Scientist: The target is a death domain-containing protein from Percomorphaceae: MSTDVPAVPPRPNGDDCRLPDSVLQNVPSDRELSRLASRLGAEWEMVLLDLGVSAEALYRCRSDHSLNTQAAALASLVLWRRSEGRKATLGRLLRSLEAAGVHPSVLEDAVMC

The starting minibinder is: DSIAFEFFFKLDDEGVEELLDKFKELGLSEETIEVIREFKESGDPDLLIEYLSSVLESIIARIAEEEKEKKKKQ

The two are predicted to dock like this:
């Protein structure tokens, strides 16, 4: 007999997401964040603000990477992961990506590639 | 070039901190410095090279702009 209560409640996003809940509890690796940063467009600042990175920190990352938006996004994602520790999960990322209008396939491709 | 970045990757902790101090003098944020440290610690040379290249491009652009402003003041 299986229980009706899931071991870890699903995040409120990702009904189109193919990543299993067990993967969504993982903290993304450097490579996964790098691949995500390379796939984000103009929405990267909105995503990072929703993740809780301060506008001041984002401004400094953008200033230090003035000719390379992908590097600015990567730096900001790494800062987010560093500040949140074990709470910086793929599920949390997915929620902010969807809030910014980014299709779940963008994160799926970064993780599975 | 890649030889310069391979040298950075081989620096001991003291050498890394000396380089990071120079980046701070050039105006890089503590946020950027923390990310450089993380990539150096991770041991992934491709990510470190990509990230450092982006930082260096921004520093060079900043210096070039400062030189233009000095000439205008003269």
């Amino acid at each position: 007999m299986s229980t009706d209560v899931p071991a870890v409640p699903p995040r409120p996003n990702g009904d189109d997401c193919r990543l299993p809940d067990s993967v969504l509890q993982n903290v993304p690796s450097d490579r996964e964040l790098s691949r995500l940063a390379s796939r984000l467009g103009a929405e990267w600042e909105m995503v990072l603000l929703d993740l809780g990175v301060s506008a001041e920190a984002l401004y400094r990352c953008r200033s230090d990477h003035s000719l390379n938006t992908q590097a600015a996004a990567l730096a900001s994602l790494v800062l987010w992961r560093r500040s949140e520790g074990r709470k910086a999960t793929l599920g949390r990322l997915l929620r902010s990506l969807e809030a910014a209008g980014v299709h779940p396939s963008v994160l799926e491709d970064a993780v599975m590639c | 070039d890649s030889i310069a970045f391979e040298f950075f990757f081989k620096l001991d902790d003291e050498g890394v901190e000396e380089l990071l101090d120079k980046f701070k003098e050039l105006g890089l944020s503590e946020e950027t410095i923390e990310v450089i440290r993380e990539f150096k610690e991770s041991g992934d040379p491709d990510l470190l090279i990509e990230y450092l290249s982006s930082v260096l491009e921004s520093i060079i652009a900043r210096i070039a702009e400062e030189e233009k402003e000095k000439k205008k003041k003269q």

Where do they meet?

Colleague: Binder helices 3 and 4 and nearby loops cover the target's hydrophobic Leu74, Ala75, Val78 and Leu79. Around these lie its Asp30, Arg31, Arg60, Arg82 and a polar stretch, Ser63 to Asn68. All structures and outcomes here are computed, with no experimental confirmation.

Scientist: What about binder swaps S42E and S58T?

Colleague: Loop residue Ser42 grazes target Asp30, while Ser58 in helix 4 hydrogen-bonds to target Asp64 and Ser66. Predicted affinity is higher, making this candidate the reference that further swaps build on. Thr58 keeps those bonds and rests against Asp64, and binder Arg62 gains a bond to target Ser63. The added methyl may improve the fit, though Glu42 could contribute.

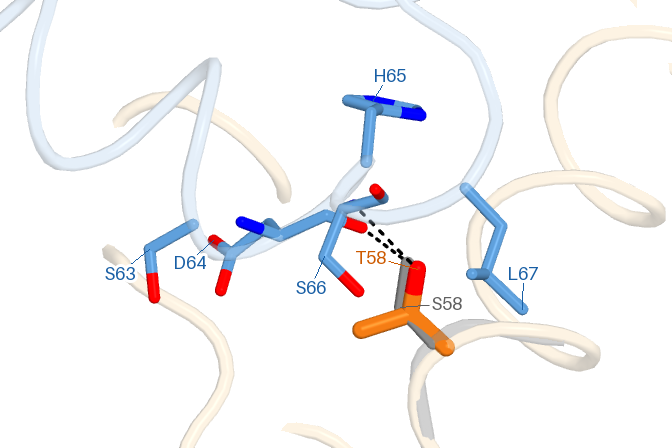
S58T beside target Ser63 to Leu67, with the old side chain gray, the new orange and target residues blue. The close-ups each come from a single predicted structure, whose polar contacts are dashed; a bond that most other predictions lack is treated as absent in the text.

Scientist: And E38D with I59A?

Colleague: Glu38 in helix 3 touches target Val78 and forms salt bridges with Arg81 and Arg82; binder Ile59 has no steady partner. Computed binding drops sharply. Asp38 retains only the Arg82 bridge, but its shorter reach cannot be separated from any effect of Ala59.

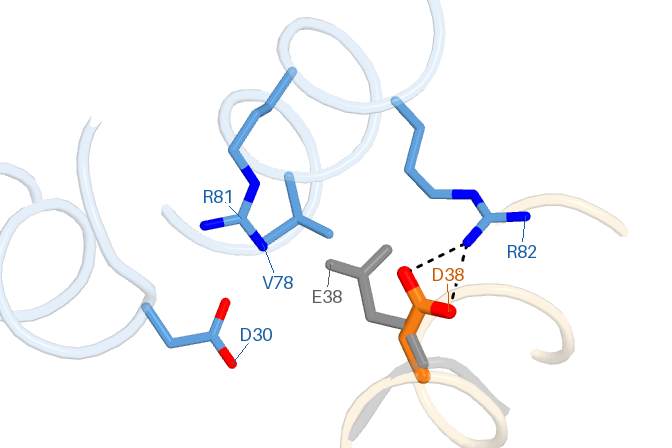
E38D with target Asp30, Val78, Arg81 and Arg82.

Scientist: What do Y51K and R62H do?

Colleague: In helix 4, Tyr51 hydrogen-bonds to target His65 and touches Ala75, while Arg62 bonds to target Ser63 and pairs with Asp64. Predicted affinity is far lower. No reliable pose emerges, so losing those contacts is only a plausible cause.

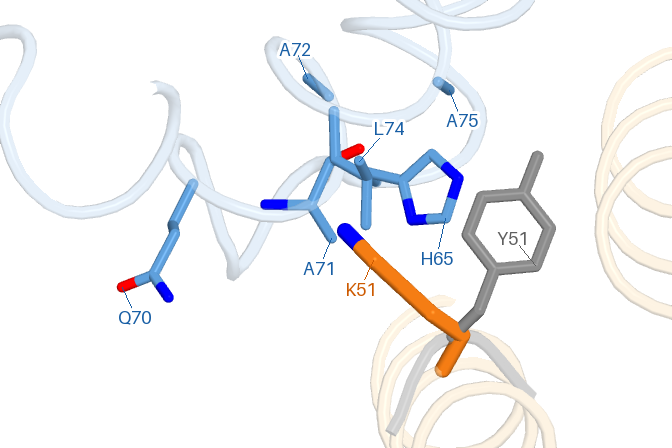
Y51K overlaid on the reference pose, near target His65 and Ala75.

Scientist: How about E34M, F39M and R62K?

Colleague: In helix 3, Glu34 grazes target Leu79 and Arg82, and Phe39 lies against target Asp30, Leu74 and Val78. Binder Arg62 holds Ser63 and Asp64. Computed binding is about level, and the reference stays. Met39 makes little contact and Lys62 loses the salt bridge, but Met34 settles against Arg82, perhaps compensating.

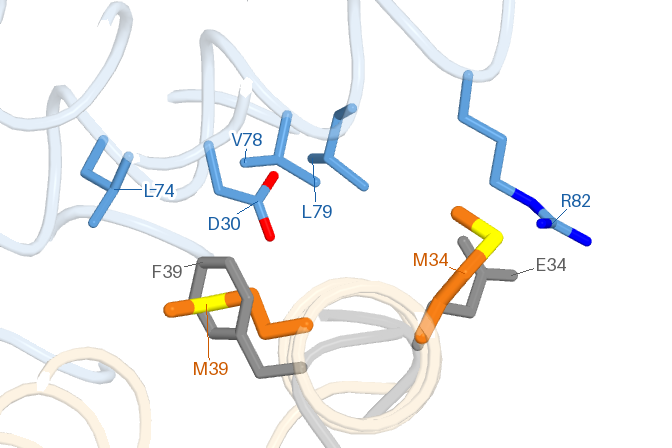
F39M and E34M with target Asp30, Leu74, Val78, Leu79 and Arg82.

Scientist: E31S with D46A?

Colleague: Glu31 in helix 3 pairs with target Arg60 and touches Ala57 and Leu79; binder Asp46 has no steady partner in this reference. Predicted affinity is lower. Ser31 reaches only Leu79, so the lost salt bridge is a likely contributor.

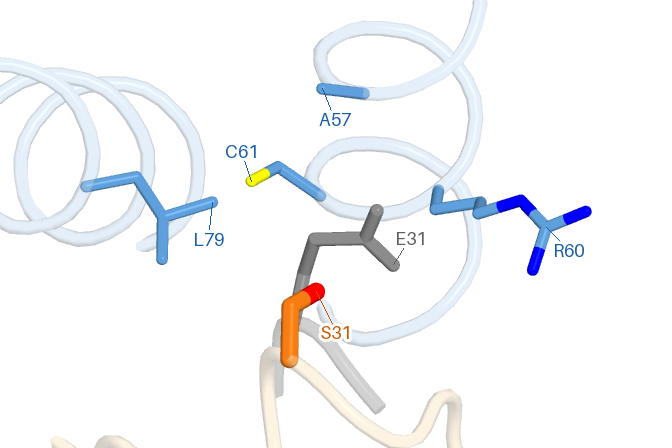
E31S with target Ala57, Arg60 and Leu79.

Scientist: Suppose we combine E34M, E38D and K72Q?

Colleague: Glu34 skims the target, Glu38 bridges to its Arg81 and Arg82, and Lys72 in helix 4 makes no lasting contact. Predicted affinity is essentially unchanged, so the reference stands. Asp38 again keeps only Arg82, suggesting that the shorter acid is tolerable in some combinations.

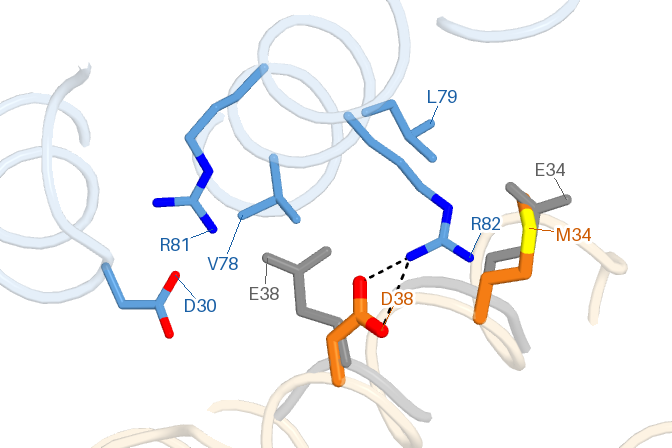
E38D and E34M with target Val78, Leu79, Arg81 and Arg82.

Scientist: What about E31R, E38R and D44E?

Colleague: These binder acids pair with target arginines: Glu31 with Arg60, Glu38 with Arg81 and Arg82, and loop residue Asp44 with Arg31. Computed binding goes down steeply. The placement is uncertain, but repulsion between facing arginines would make sense.

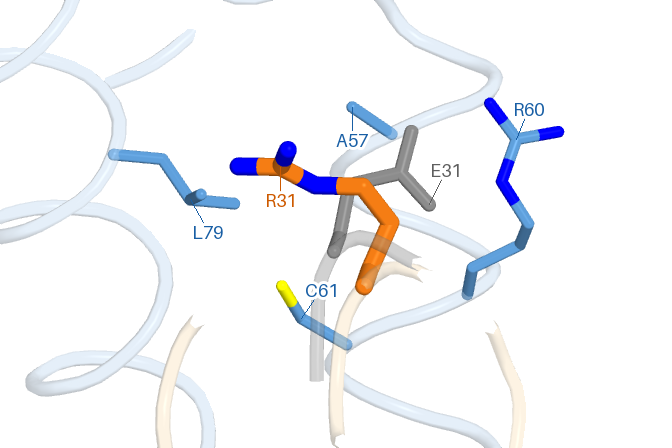
E31R overlaid on the reference pose, near target Arg60 and Leu79.

Scientist: And F39I, Y51R and E57D?

Colleague: Phe39 covers target Leu74 and Val78, Tyr51 holds target His65, and Glu57 in helix 4 brushes target Leu67. Predicted affinity is much lower, with no dependable pose. Removing both aromatic rings may cost too much packing.

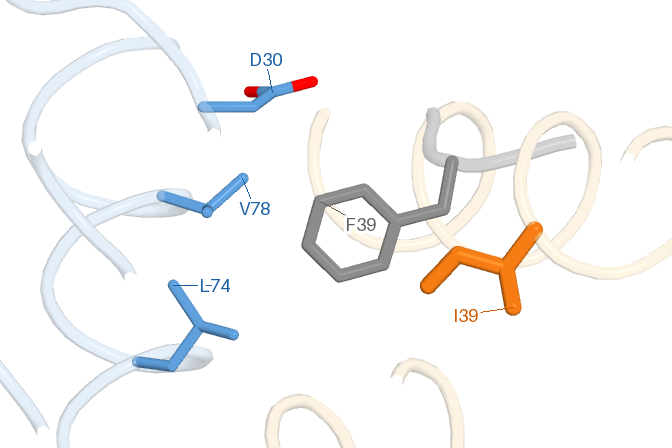
F39I overlaid on the reference pose, near target Asp30, Leu74 and Val78.

Scientist: How do L28F, E38R and S54L fare?

Colleague: Loop residue Leu28 touches target Asp64, Glu38 pairs with target arginines, and Ser54 in helix 4 hydrogen-bonds to target His65. Computed binding goes far down. Phe28 still touches Asp64. Arg38 pairs with target Asp30 but approaches positive Arg81, and Leu54 loses the His65 bond. Either the repulsion or the missing bond could hurt.

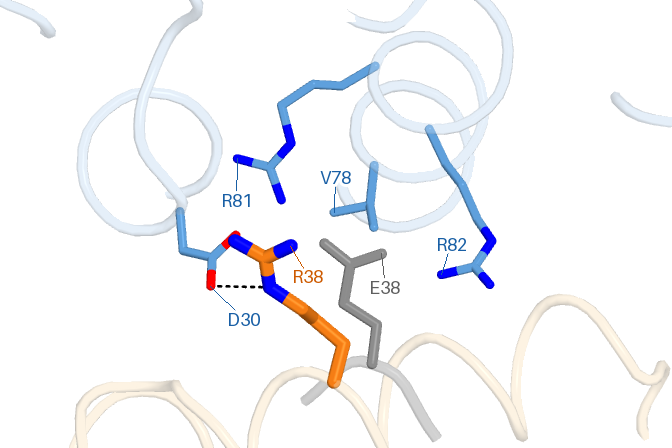
E38R with target Asp30, Arg81 and Arg82.

Scientist: What of E38D, S53V and S54P?

Colleague: Glu38 and Ser54 hold those same partners, while binder Ser53 has none. The candidate's predicted affinity is far lower. Asp38 keeps its salt bridges here, so suspicion falls on Pro54, which loses the bond to target His65 and may distort helix 4.

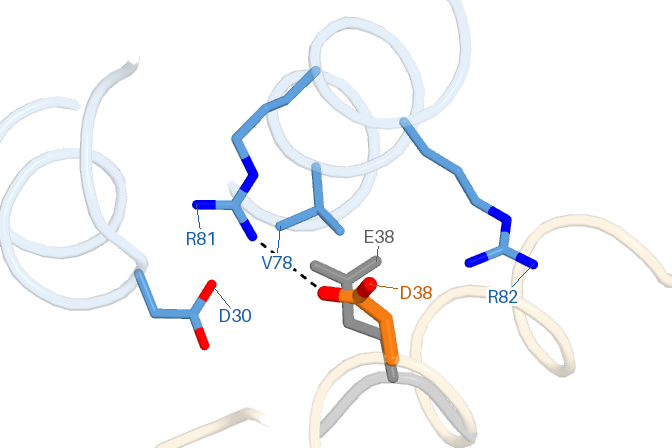
E38D beside target Val78, Arg81 and Arg82.

Scientist: S29N, T32Y and F39T?

Colleague: Ser29 in the loop and Thr32 in helix 3 hydrogen-bond to target Asp64, and Phe39 covers the hydrophobic patch. Computed binding falls heavily, leaving the pose unresolved. Tyrosine may crowd Asp64, while threonine offers the patch less surface.

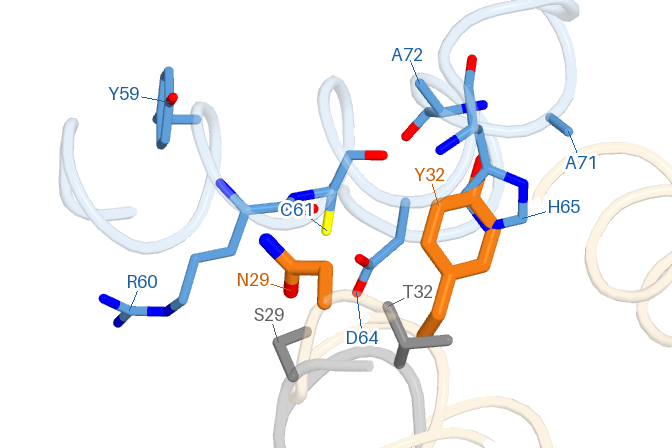
T32Y and S29N overlaid on the reference pose, near target Arg60, Asp64 and His65.

Scientist: And T32H with S54M?

Colleague: Thr32 bonds to target Asp64, and Ser54 to target His65. Predicted affinity is lower. His32 bonds instead to the backbone of target Cys61, Met54 meets target Gln70 and Ala71, and binder Leu28 and Ser29 release Asp64. The new contacts apparently fail to repay those lost.

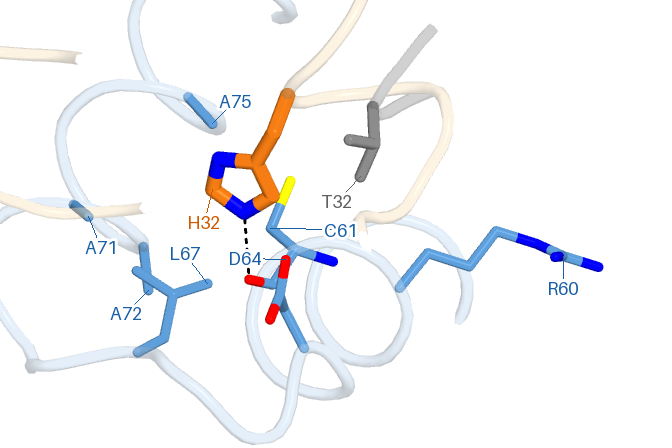
T32H with target Cys61, Asp64, Leu67, Ala71 and Ala75.

Scientist: What happens with G27E, S29H and F39W?

Colleague: Loop residue Gly27 grazes target Asp64, Ser29 bonds to it, and Phe39 touches target Asp30, Leu74 and Val78. Computed binding goes up, and this becomes the reference. His29 keeps the bonds and adds packing against Asp64. Trp39 retains the ring contacts and hydrogen-bonds to Asp30, which phenylalanine's ring cannot do. Both may help, although binder Val35 loses its hydrophobic contacts and no swap is isolated.

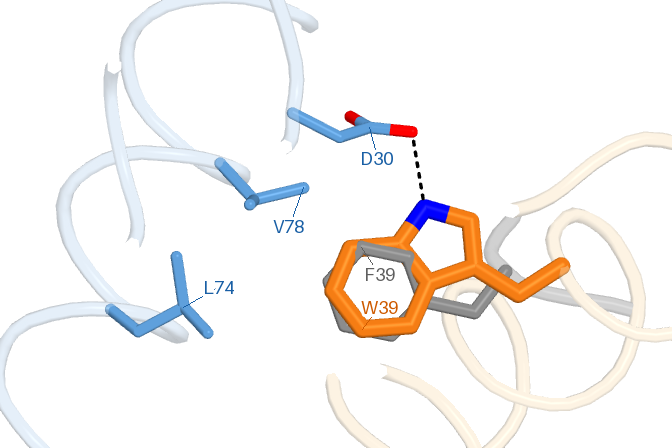
F39W with target Asp30, Leu74 and Val78.

Scientist: How about E34M with R62K?

Colleague: Glu34 brushes target Arg82, and Arg62 holds target Ser63 and Asp64. Predicted affinity is much lower. Met34 leans on Arg82, while Lys62 scarcely reaches its partners. That loss may matter, but both swaps were tolerated alongside F39M in the earlier reference, where lysine kept a Ser63 bond.

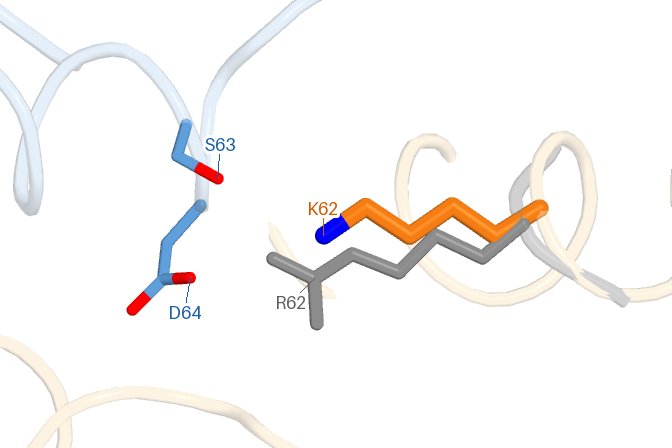
R62K with target Ser63 and Asp64.

Scientist: E31D, E38H and Y51N?

Colleague: The original residues engage target Arg60, Arg82 and His65, respectively. Computed binding goes down sharply. Without a trustworthy pose, I can only suspect weaker charge pairing and lost ring packing.

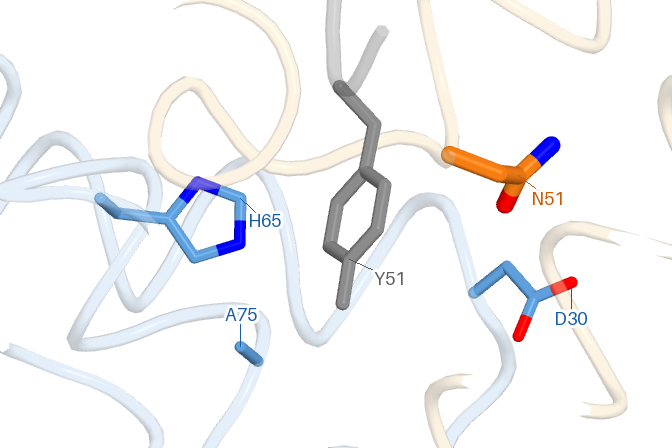
Y51N overlaid on the reference pose, near target Asp30, His65 and Ala75.

Scientist: What about H29A and Y51V?

Colleague: His29 contacts target Arg60 and Asp64, and Tyr51 target His65 and Ala75. Predicted affinity is far lower, and the placement is unclear. Neither smaller side chain can hydrogen-bond, which may explain it.

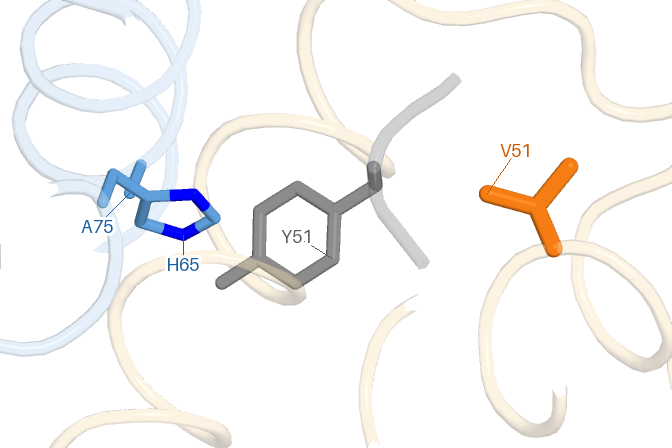
Y51V overlaid on the reference pose, near target His65 and Ala75.

Scientist: And H29Y with E38W?

Colleague: His29 bonds to target Asp64, and Glu38 pairs with target Arg82. There is a large drop in computed binding, with no settled pose. Added bulk and lost charge are both possible causes.

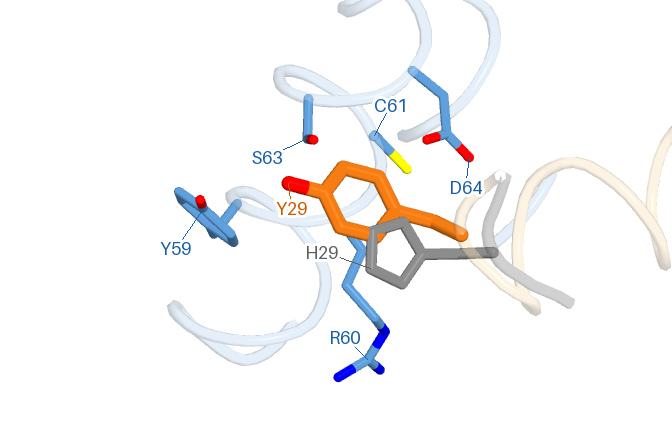
H29Y overlaid on the reference pose, near target Arg60 and Asp64.

Scientist: What do L28F, D44E and E57A give?

Colleague: Leu28 touches target Asp64, Asp44 pairs with target Arg31, and Glu57 skims target Leu67. Predicted affinity is much lower. Glu44 keeps its bridge but nears the target's negative Asp30. Binder Leu47 loses target Ser34, and binder Arg62 loses a bond to Ser63. Repulsion or a shifted fit may be responsible.

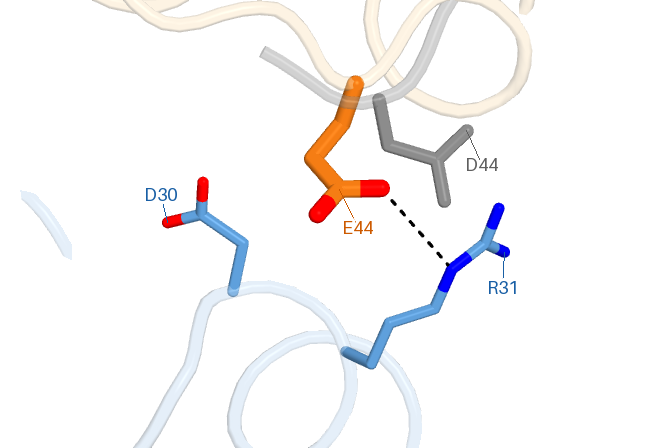
D44E with target Asp30 and Arg31.

Scientist: How about L28K, L47V and R62W?

Colleague: Leu28 and Arg62 both meet target Asp64, while Leu47 in helix 4 lies against target Asp30, Arg31 and Ser34. Computed binding goes far down. No convincing pose appears, though losing arginine's salt bridge and leucine's reach could contribute.

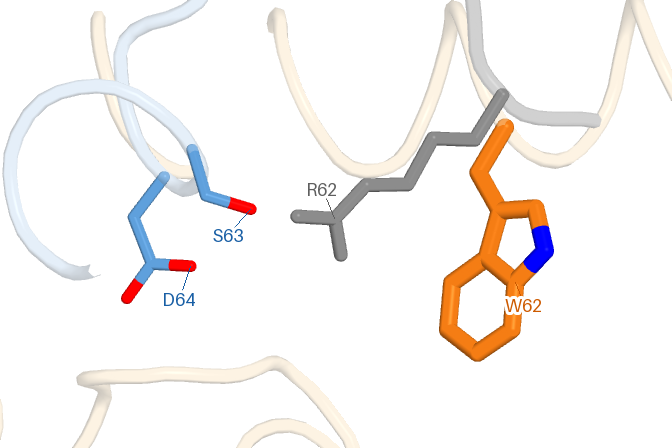
R62W overlaid on the reference pose, near target Ser63 and Asp64.

Scientist: Which candidate is best overall?

Colleague: The one carrying G27E, S29H, F39W, S42E and S58T, with a confidently modelled interface and far higher predicted affinity than the start: DSIAFEFFFKLDDEGVEELLDKFKELELHEETIEVIREWKEEGDPDLLIEYLSSVLETIIARIAEEEKEKKKKQ

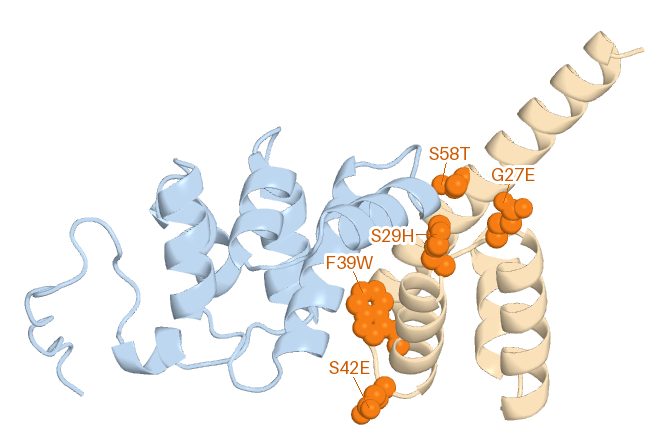
The final complex, with the target pale blue, the binder pale orange and side chains differing from the start as orange spheres.

Scientist: So what does this target want?

Colleague: The predictions favor a polar network around target Ser63 to Ser66, supplied by binder His29, Thr32, Tyr51, Ser54, Thr58 and Arg62. At binder position 39, they favor an aromatic that covers target Leu74 and Val78 while donating a hydrogen bond to Asp30. Binder leucines at 28 and 47 add packing, and acids at 31, 38 and 44 match target Arg60, Arg82 and Arg31.

Because the swaps come in groups, individual blame is tentative. Still, the predictions argue against reversing the charges at binder positions 31 and 38, removing the ring at 51, putting bulk at 32 or 54, placing proline in helix 4, or giving up arginine at 62.